# Nanobody designs against the quinol monooxygenase YgiN

The target was the quinol monooxygenase YgiN from Pseudomonadota.

Target sequence: MTIIVAGKLLLKAGMREEFIEKSIPAILLARQNKACVDFSVSPDSVDANRVNIFEQWTTEEALTKFRDSGPESDTLSMVEVVDIKEFTL

Starting nanobody, numbered sequentially rather than by an antibody scheme: DVQLQESGGGLVQAGGSLRLSCAASGSPLAFLTVGWWRQAPGKEREFVARINVNGDISLADSVKGRFTISIDSAENTLALQMNRLKPEDTAVYYCFASLLGPYWGQGTQVTVSS

Predicted complex (target, then binder):
């Protein structure tokens, strides 16, 4: 089973650098999970207030456990729009 | 800042119903993974219900057919309708919202008397 989580976040003006910096602990934790093939939070090359999300997981169970029990973070307060979807291949 | 506030808990007799609500401020819930966990005295926190970013609903086996989870996007609230309650459902119920990791509410007590 392959699960892709992909899309974009639009951030409050001026927040992108802080958002990415504060996301690093979650990225590192995900990349240490054997069910996580890849996990990235990347600045968009055109829109300065946008980050692009890509995650690949081998099981739905691992993805949901990560979402439910990862480190608490205040990154959500920087986000204005979430446009992310899950794809099961 | 993001804040989650649960309400609707209380004391109810077995077989009864309660509706929990979780009001969110600081971020829209509609595009996040959202849900409910519960913790009974002396037990570990356990999963109850979740809505993922696609809108797909997952329920713990122990509550399937009895609990319903929903989002009211206009009010930015998450609800848990709990029917045919059992004493085993007694717990503190926590709502959560998650992007890269979770934000938790403070919890609301549900007590089901026999």

The structures described here, and every statement about binding, came from computational prediction rather than measurement.

## CDR1 and CDR2

The first mutant changed the binder's proline 28 to arginine, at a CDR1 position that made no consistent contact with the target. Predicted affinity rose over the starting design, and this mutant became the running best. Arg28 formed no lasting contact either, so the contacts did not explain the gain. Removing proline may have freed the loop's backbone, or the positive charge may have suited an acidic target.

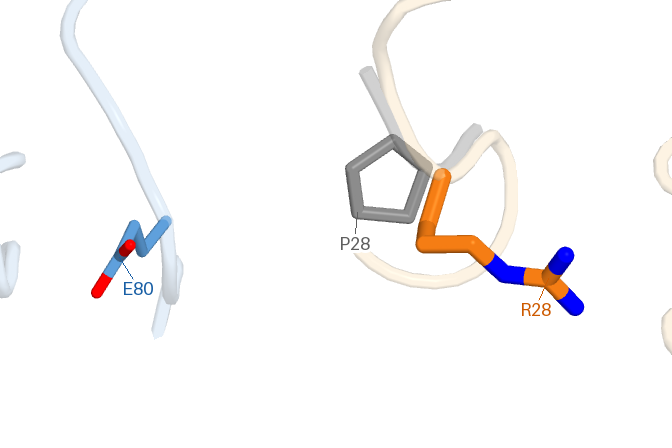
Proline 28 to arginine near the target's Glu80, with the old side chain in gray, the new one in orange and target residues in blue. Each close-up shows one of several predicted models, with close polar atoms joined by dashes; a bond that most other predictions lack is treated as absent in the text.

In CDR2, asparagine 54 to aspartate replaced a residue that lay against the target's Glu86 and hydrogen-bonded to its backbone. The predicted effect was strongly negative, and the running best stood. The mutant could not be placed reliably on the target. Aspartate has nearly the shape of asparagine, but lacks its hydrogen-bond donor and would put a negative charge beside the glutamate, a plausible double penalty.

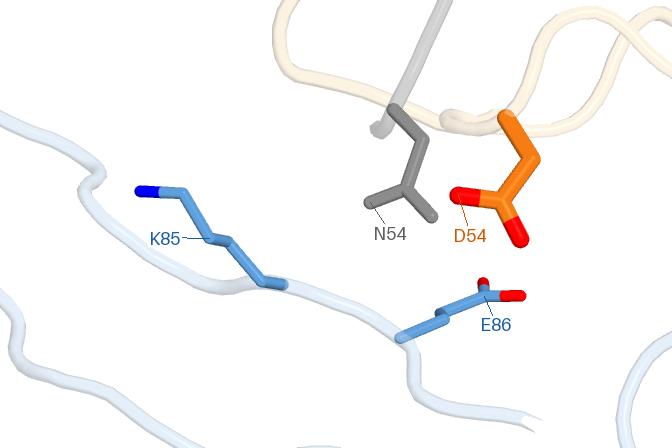
Asparagine 54 to aspartate, with the target's Lys85 and Glu86.

## The hydrophobic pocket and the surface around the target's Arg67

The binder's Leu100, in CDR3, sat in a pocket lined by the target's Phe19, Ser23 and Phe39. With leucine 100 to aspartate, predicted affinity fell, and the replacement was dropped. Asp100 touched the target's Ala26 and hydrogen-bonded to Ser73 and Thr75, but left both phenylalanines. The polar contacts apparently could not repay the loss of hydrophobic burial.

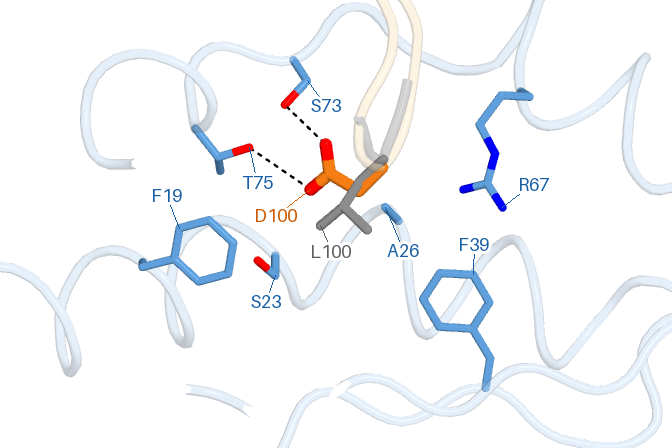
Leucine 100 to aspartate, among target residues including Phe19, Ser23, Phe39, Ser73 and Thr75.

Threonine 33 to glutamate altered a CDR1 residue that rested against the target's Arg67. The replacement was predicted to be tolerated, with no clear gain, and was not kept. Glu33 made a salt bridge with Arg67 but also approached the target's acidic Asp68 and Glu86, so attraction and repulsion may have canceled. The binder's Leu99 also lost its backbone hydrogen bond to that arginine.

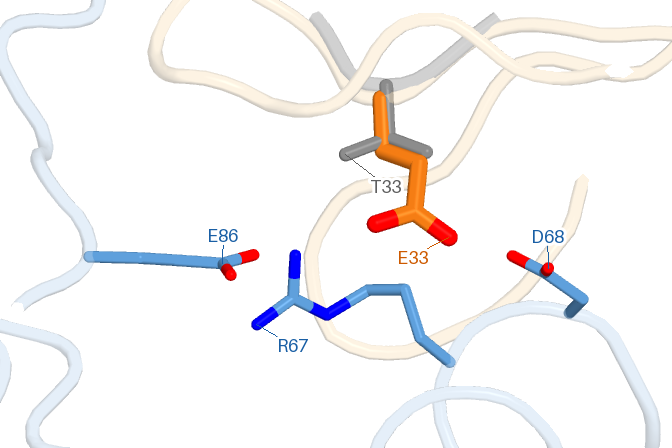
Threonine 33 to glutamate, with the target's Arg67, Asp68 and Glu86.

The next mutant combined leucine 32 to isoleucine in CDR1 with proline 102 to threonine in CDR3. Leu32 had touched the target's Leu76 and Val82, while Pro102 had lain along its Asp68 and Ser69. This mutant was expected to be a stronger binder, and both replacements entered the running best. Ile32 kept the same hydrophobic partners. Thr102 hydrogen-bonded to the backbone of the target's Arg67, and the binder's Tyr103 gained a bond to the backbone of Ser73. Better anchoring of CDR3 was a possible reason, although neither replacement was tested alone.

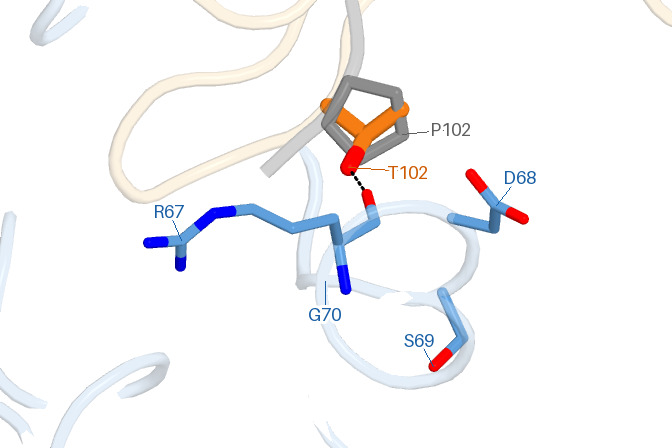
Proline 102 to threonine, beside the target's Arg67, Asp68, Ser69 and Gly70.

Threonine 33 to glutamate was then paired with leucine 100 to glutamine. In the running best, Thr33 only grazed the target's Arg67, and Leu100 nestled against its Phe19, Phe39 and Val41. Predicted affinity decreased, so the pair was set aside. Glu33 again bridged to Arg67 while nearing Glu86, and Gln100 traded the hydrophobic contacts for a hydrogen bond to the target's Ser23. The binder's Arg50 also switched its salt bridge from the target's Asp68 to Glu60. Because Glu33 alone had been neutral in an earlier background, suspicion fell mainly on the polar residue at position 100.

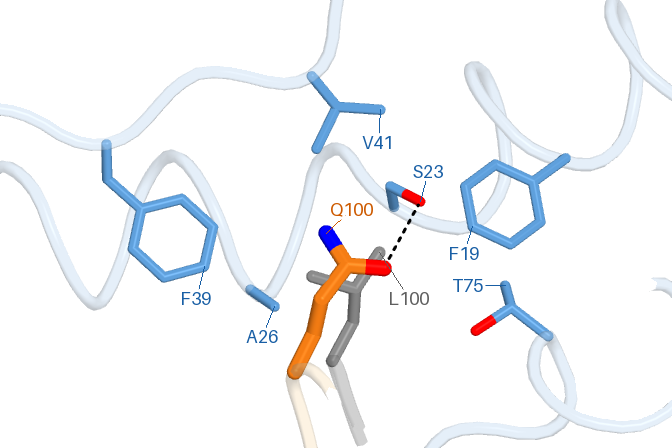
Leucine 100 to glutamine, with target residues including Phe19, Ser23, Phe39 and Val41.

## CDR1 and the contacts of CDR2 and CDR3

The binder's Leu29, in CDR1, had no regular partner on the target. Changing leucine 29 to isoleucine left predicted affinity essentially level, and the running best was retained. Ile29 also stayed clear of the target, as might be expected of a swap between isomers away from the interface. The binder's Asn52 lost a contact with the target's Glu86 at no evident cost.

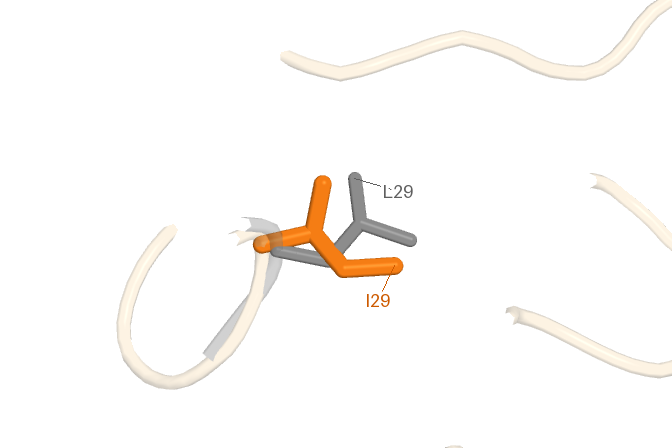
Leucine 29 to isoleucine, with no target residue near enough to be shown.

Arginine 50 to leucine, in CDR2, came together with threonine 102 to tyrosine. Arg50 had touched the target's Thr64 and formed a salt bridge with Asp68, and Thr102 had bonded to the backbone of its Arg67. The combination was predicted to be severely damaging and was discarded. No dependable binding arrangement emerged. Leucine could not have maintained the salt bridge, and tyrosine may have been too large to lie against the target's backbone, but their shares of the loss could not be separated.

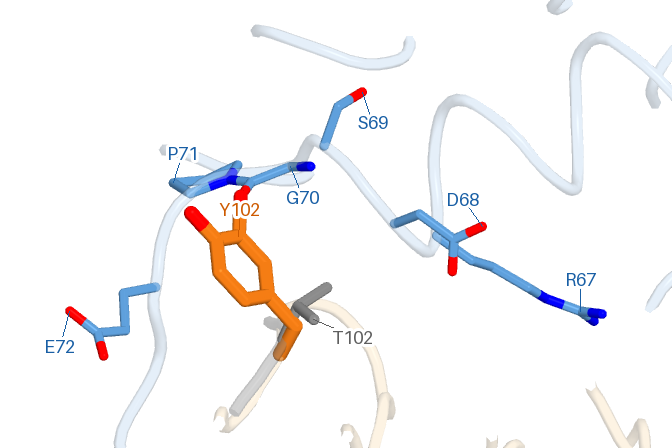
Threonine 102 to tyrosine, alongside the target's stretch from Arg67 to Glu72.

Leucine 100 to valine shortened the side chain that reached the target's Phe19, Phe39 and Val41. The mutant was expected to be a weaker binder, and leucine stayed. Val100 touched Phe19 and Ser23 but fell short of Phe39 and Val41. Taken with the aspartate and glutamine mutants, this suggested that the pocket needed both hydrophobicity and enough length to fill it.

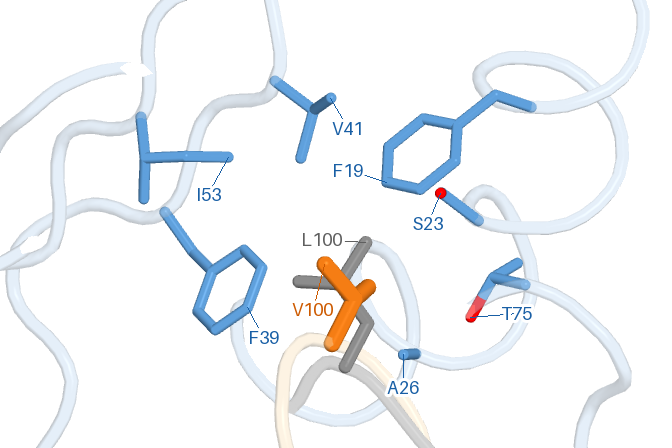
Leucine 100 to valine, with target residues including Phe19, Ser23, Phe39 and Val41.

Valine 34 to leucine enlarged a CDR1 residue that did not engage the target. The predicted effect was positive, making this mutant the running best. Leu34 made no consistent contact itself, but the interface shifted around it. The binder's Ile32 now met the target's Arg67 and Ile84, and its Leu99 reached Val79. Meanwhile, the binder's Ser27 and Phe31 lost their contacts with the target's Leu76 and Val82, and its Asp1 was no longer near the target's similarly charged Asp74. The larger side chain may have acted within the nanobody, adjusting how the loops were presented.

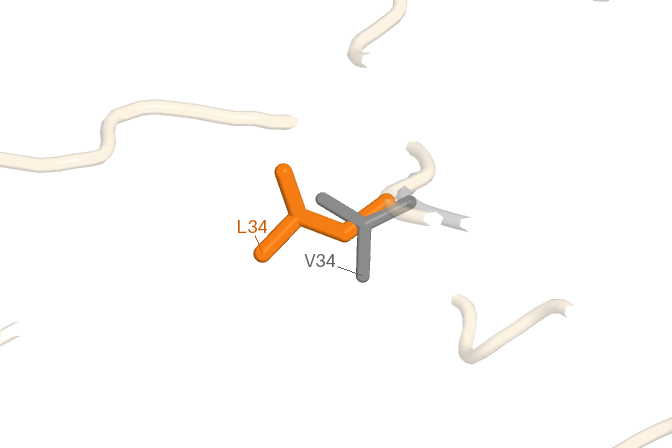
Valine 34 to leucine, with no target residue within drawing range.

Alanine 30 to valine, in CDR1, was tried with arginine 50 to lysine. Ala30 had touched the target's Val79, and Arg50 had paired with its Asp68. Predicted affinity fell, and neither replacement was carried forward. Val30 extended its contacts to the target's Leu76 and Val82, and Lys50 preserved the salt bridge, so the contacts offered no clear explanation. Valine may have crowded the surface, or lysine may have held the aspartate less well than arginine's broad guanidinium group.

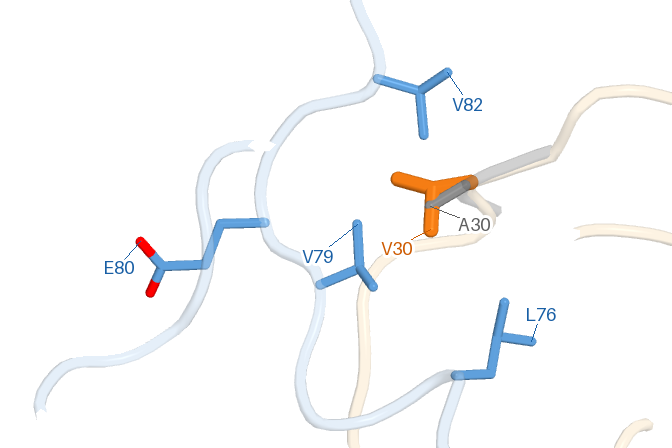
Alanine 30 to valine, with the target's Leu76, Val79, Glu80 and Val82.

Isoleucine 32 to phenylalanine put an aromatic ring where the binder touched the target's Arg67 and Ile84. Predicted affinity decreased sharply, and the running best was unchanged. The mutant's position on the target became uncertain. Since the site had accommodated both leucine and isoleucine, the rigid, larger ring probably exceeded the available space.

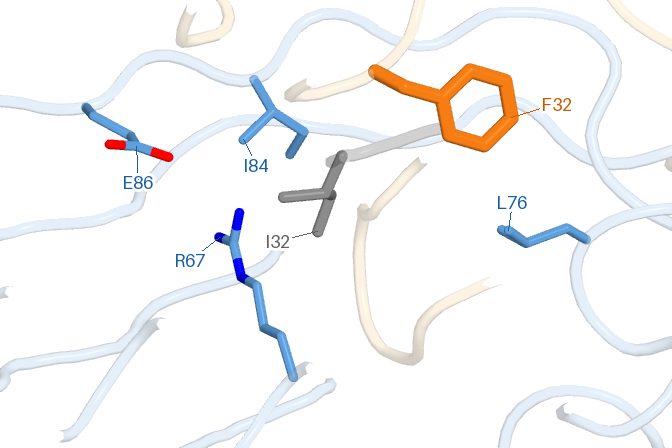
Isoleucine 32 to phenylalanine, with the target's Arg67, Leu76, Ile84 and Glu86.

## Along the target's Arg67 to Ser73, and the neighboring binder positions

Another mutant joined arginine 50 to serine with serine 98 to arginine. Arg50 had supplied the salt bridge to the target's Asp68, while Ser98, in CDR3, had lain against the target's Arg67 and hydrogen-bonded to its backbone. This mutant was expected to be a much weaker binder and was not pursued. Modeling gave no trustworthy complex. Serine at position 50 would have forfeited the salt bridge, and arginine at 98 would have brought bulk and positive charge up against Arg67. Either could have been responsible.

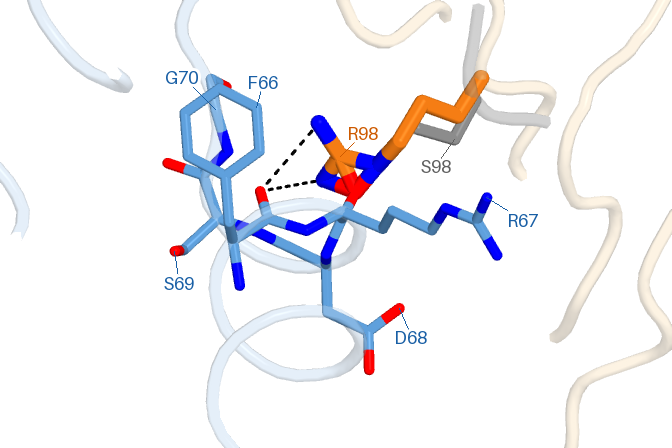
Serine 98 to arginine, next to the target's stretch from Phe66 to Gly70.

By this stage, the binder's Thr102 rested on the target's Gly70 and hydrogen-bonded to its backbone, with further bonds from its own backbone to those of Pro71 and Ser73. For threonine 102 to methionine, the predicted effect was strongly negative, and threonine remained. Met102 kept the bonds between backbones and spread over the target's Asp68, Ser69 and Gly70, but lost the bond to Gly70. The binder's Tyr103 also gave up hydrogen bonds to the target's Ser73 and Thr75, while gaining one to the backbone of Asp74. A long side chain with no hydroxyl apparently disturbed this polar network.

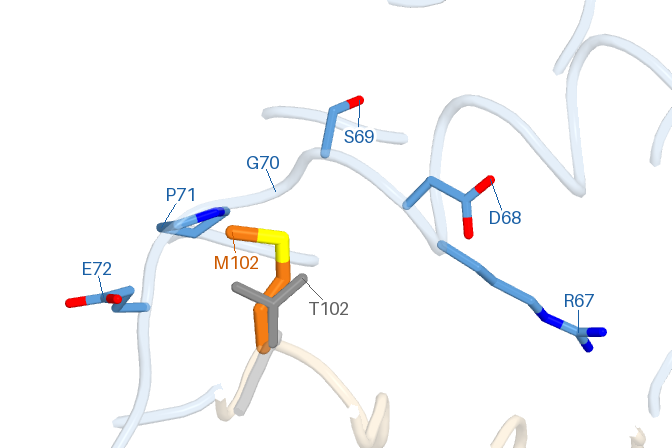
Threonine 102 to methionine, along the target's stretch from Arg67 to Glu72.

Threonine 33 to serine removed a methyl group from a residue that only brushed the target's Arg67. The replacement was predicted to be advantageous and joined the running best. Ser33 made equally little contact. Farther away, the binder's Gln3 met the target's Asp74, and its Ser27 took over from Val2 against the target's Ser77. The smaller side chain may have let CDR1 settle differently, but the local contacts did not account for the gain.

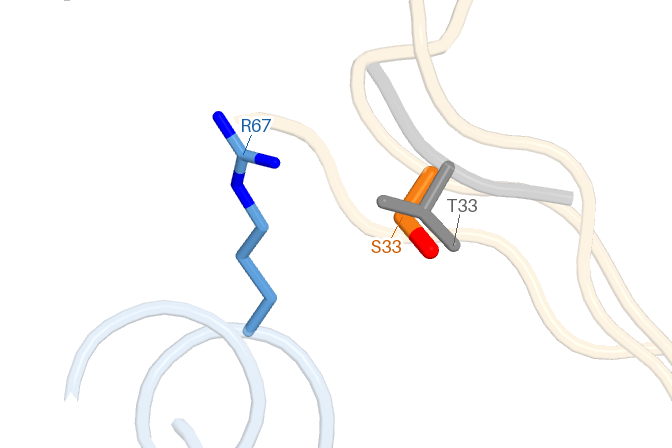
Threonine 33 to serine, with the target's Arg67.

In CDR2, serine 58 to threonine added a methyl group at a position with no stable hold on the target. Predicted affinity hardly moved, and the replacement was not adopted. Thr58 likewise found no partner, which probably explained the indifference.

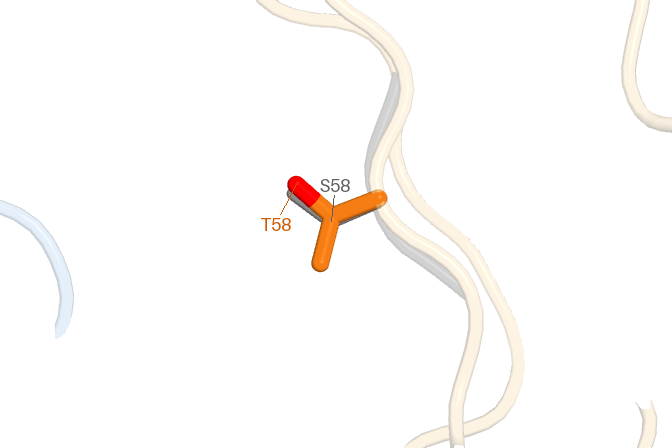
Serine 58 to threonine, with no target residue close enough to appear.

Glycine 101 to glutamine introduced a side chain where CDR3 skimmed the target's Ala26, Pro71 and Ser73. Predicted affinity fell steeply, leaving the running best in place. Gln101 pressed against the target's Ala26, Phe66, Gly70 and Pro71, while the binder's Gln3, Ser27 and Asn54 lost close contact with the target's Asp74, Ser77 and Glu86, respectively. Such scattered losses suggested that the added bulk had shifted the nanobody. The loop may also have needed a backbone shape that glycine adopts most easily.

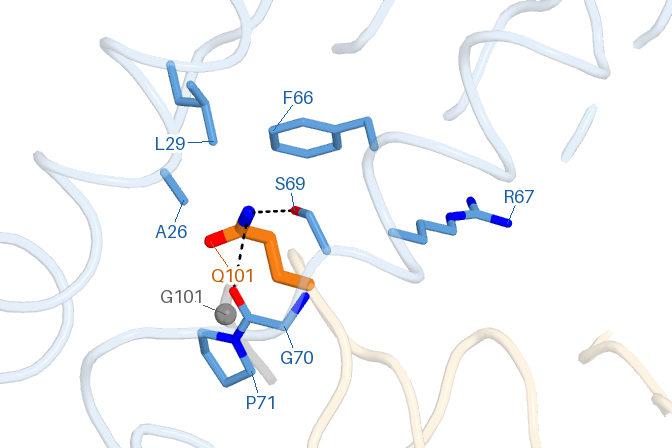
Glycine 101 to glutamine, with target residues including Ala26, Phe66, Gly70 and Pro71.

## The complete interface

The best design overall carried proline 28 to arginine, leucine 32 to isoleucine, threonine 33 to serine, valine 34 to leucine and proline 102 to threonine. It was expected to be a much stronger binder than the starting nanobody, and its interface was predicted with confidence.

Final sequence: DVQLQESGGGLVQAGGSLRLSCAASGSRLAFISLGWWRQAPGKEREFVARINVNGDISLADSVKGRFTISIDSAENTLALQMNRLKPEDTAVYYCFASLLGTYWGQGTQVTVSS

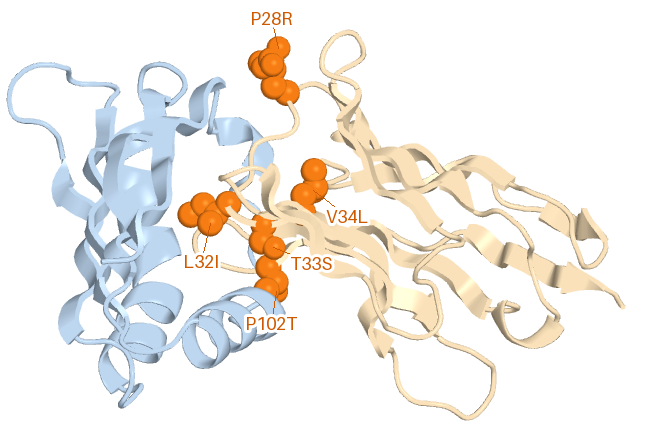
The final complex, with the target in pale blue, the binder in pale orange and the side chains that differ from the start as orange spheres.

The predictions favored a CDR3 that combined hydrophobic anchors with compact neighbors. The binder's Leu100 filled the target's pocket of Phe19, Ser23, Phe39 and Val41, where shorter or polar residues fared worse. Beside it, Leu99, which was never varied, met the target's Leu9 and Val79. Glycine was preferred at binder position 101, and threonine at 102 for hydrogen bonding to the target's backbone. Ser98 bonded to the backbone of the target's Arg67, and Tyr103 covered the target's stretch from Ser73 to Leu76.

In CDR2, the predictions favored a neutral Asn54 against the target's Glu86. They also supported keeping Arg50 opposite its Asp68, though that arginine was only ever replaced alongside another residue. In CDR1, they favored a medium-sized aliphatic residue at 32 against the target's Arg67 and Ile84, together with Arg28, Ser33 and Leu34, whose benefits appeared to be indirect.

The predictions argued against negative charge at binder position 54, polar or undersized residues at 100, and bulk at 32, 101 or 102. Added contacts were a poor guide when they came at the expense of the filled pocket or the existing hydrogen bonds.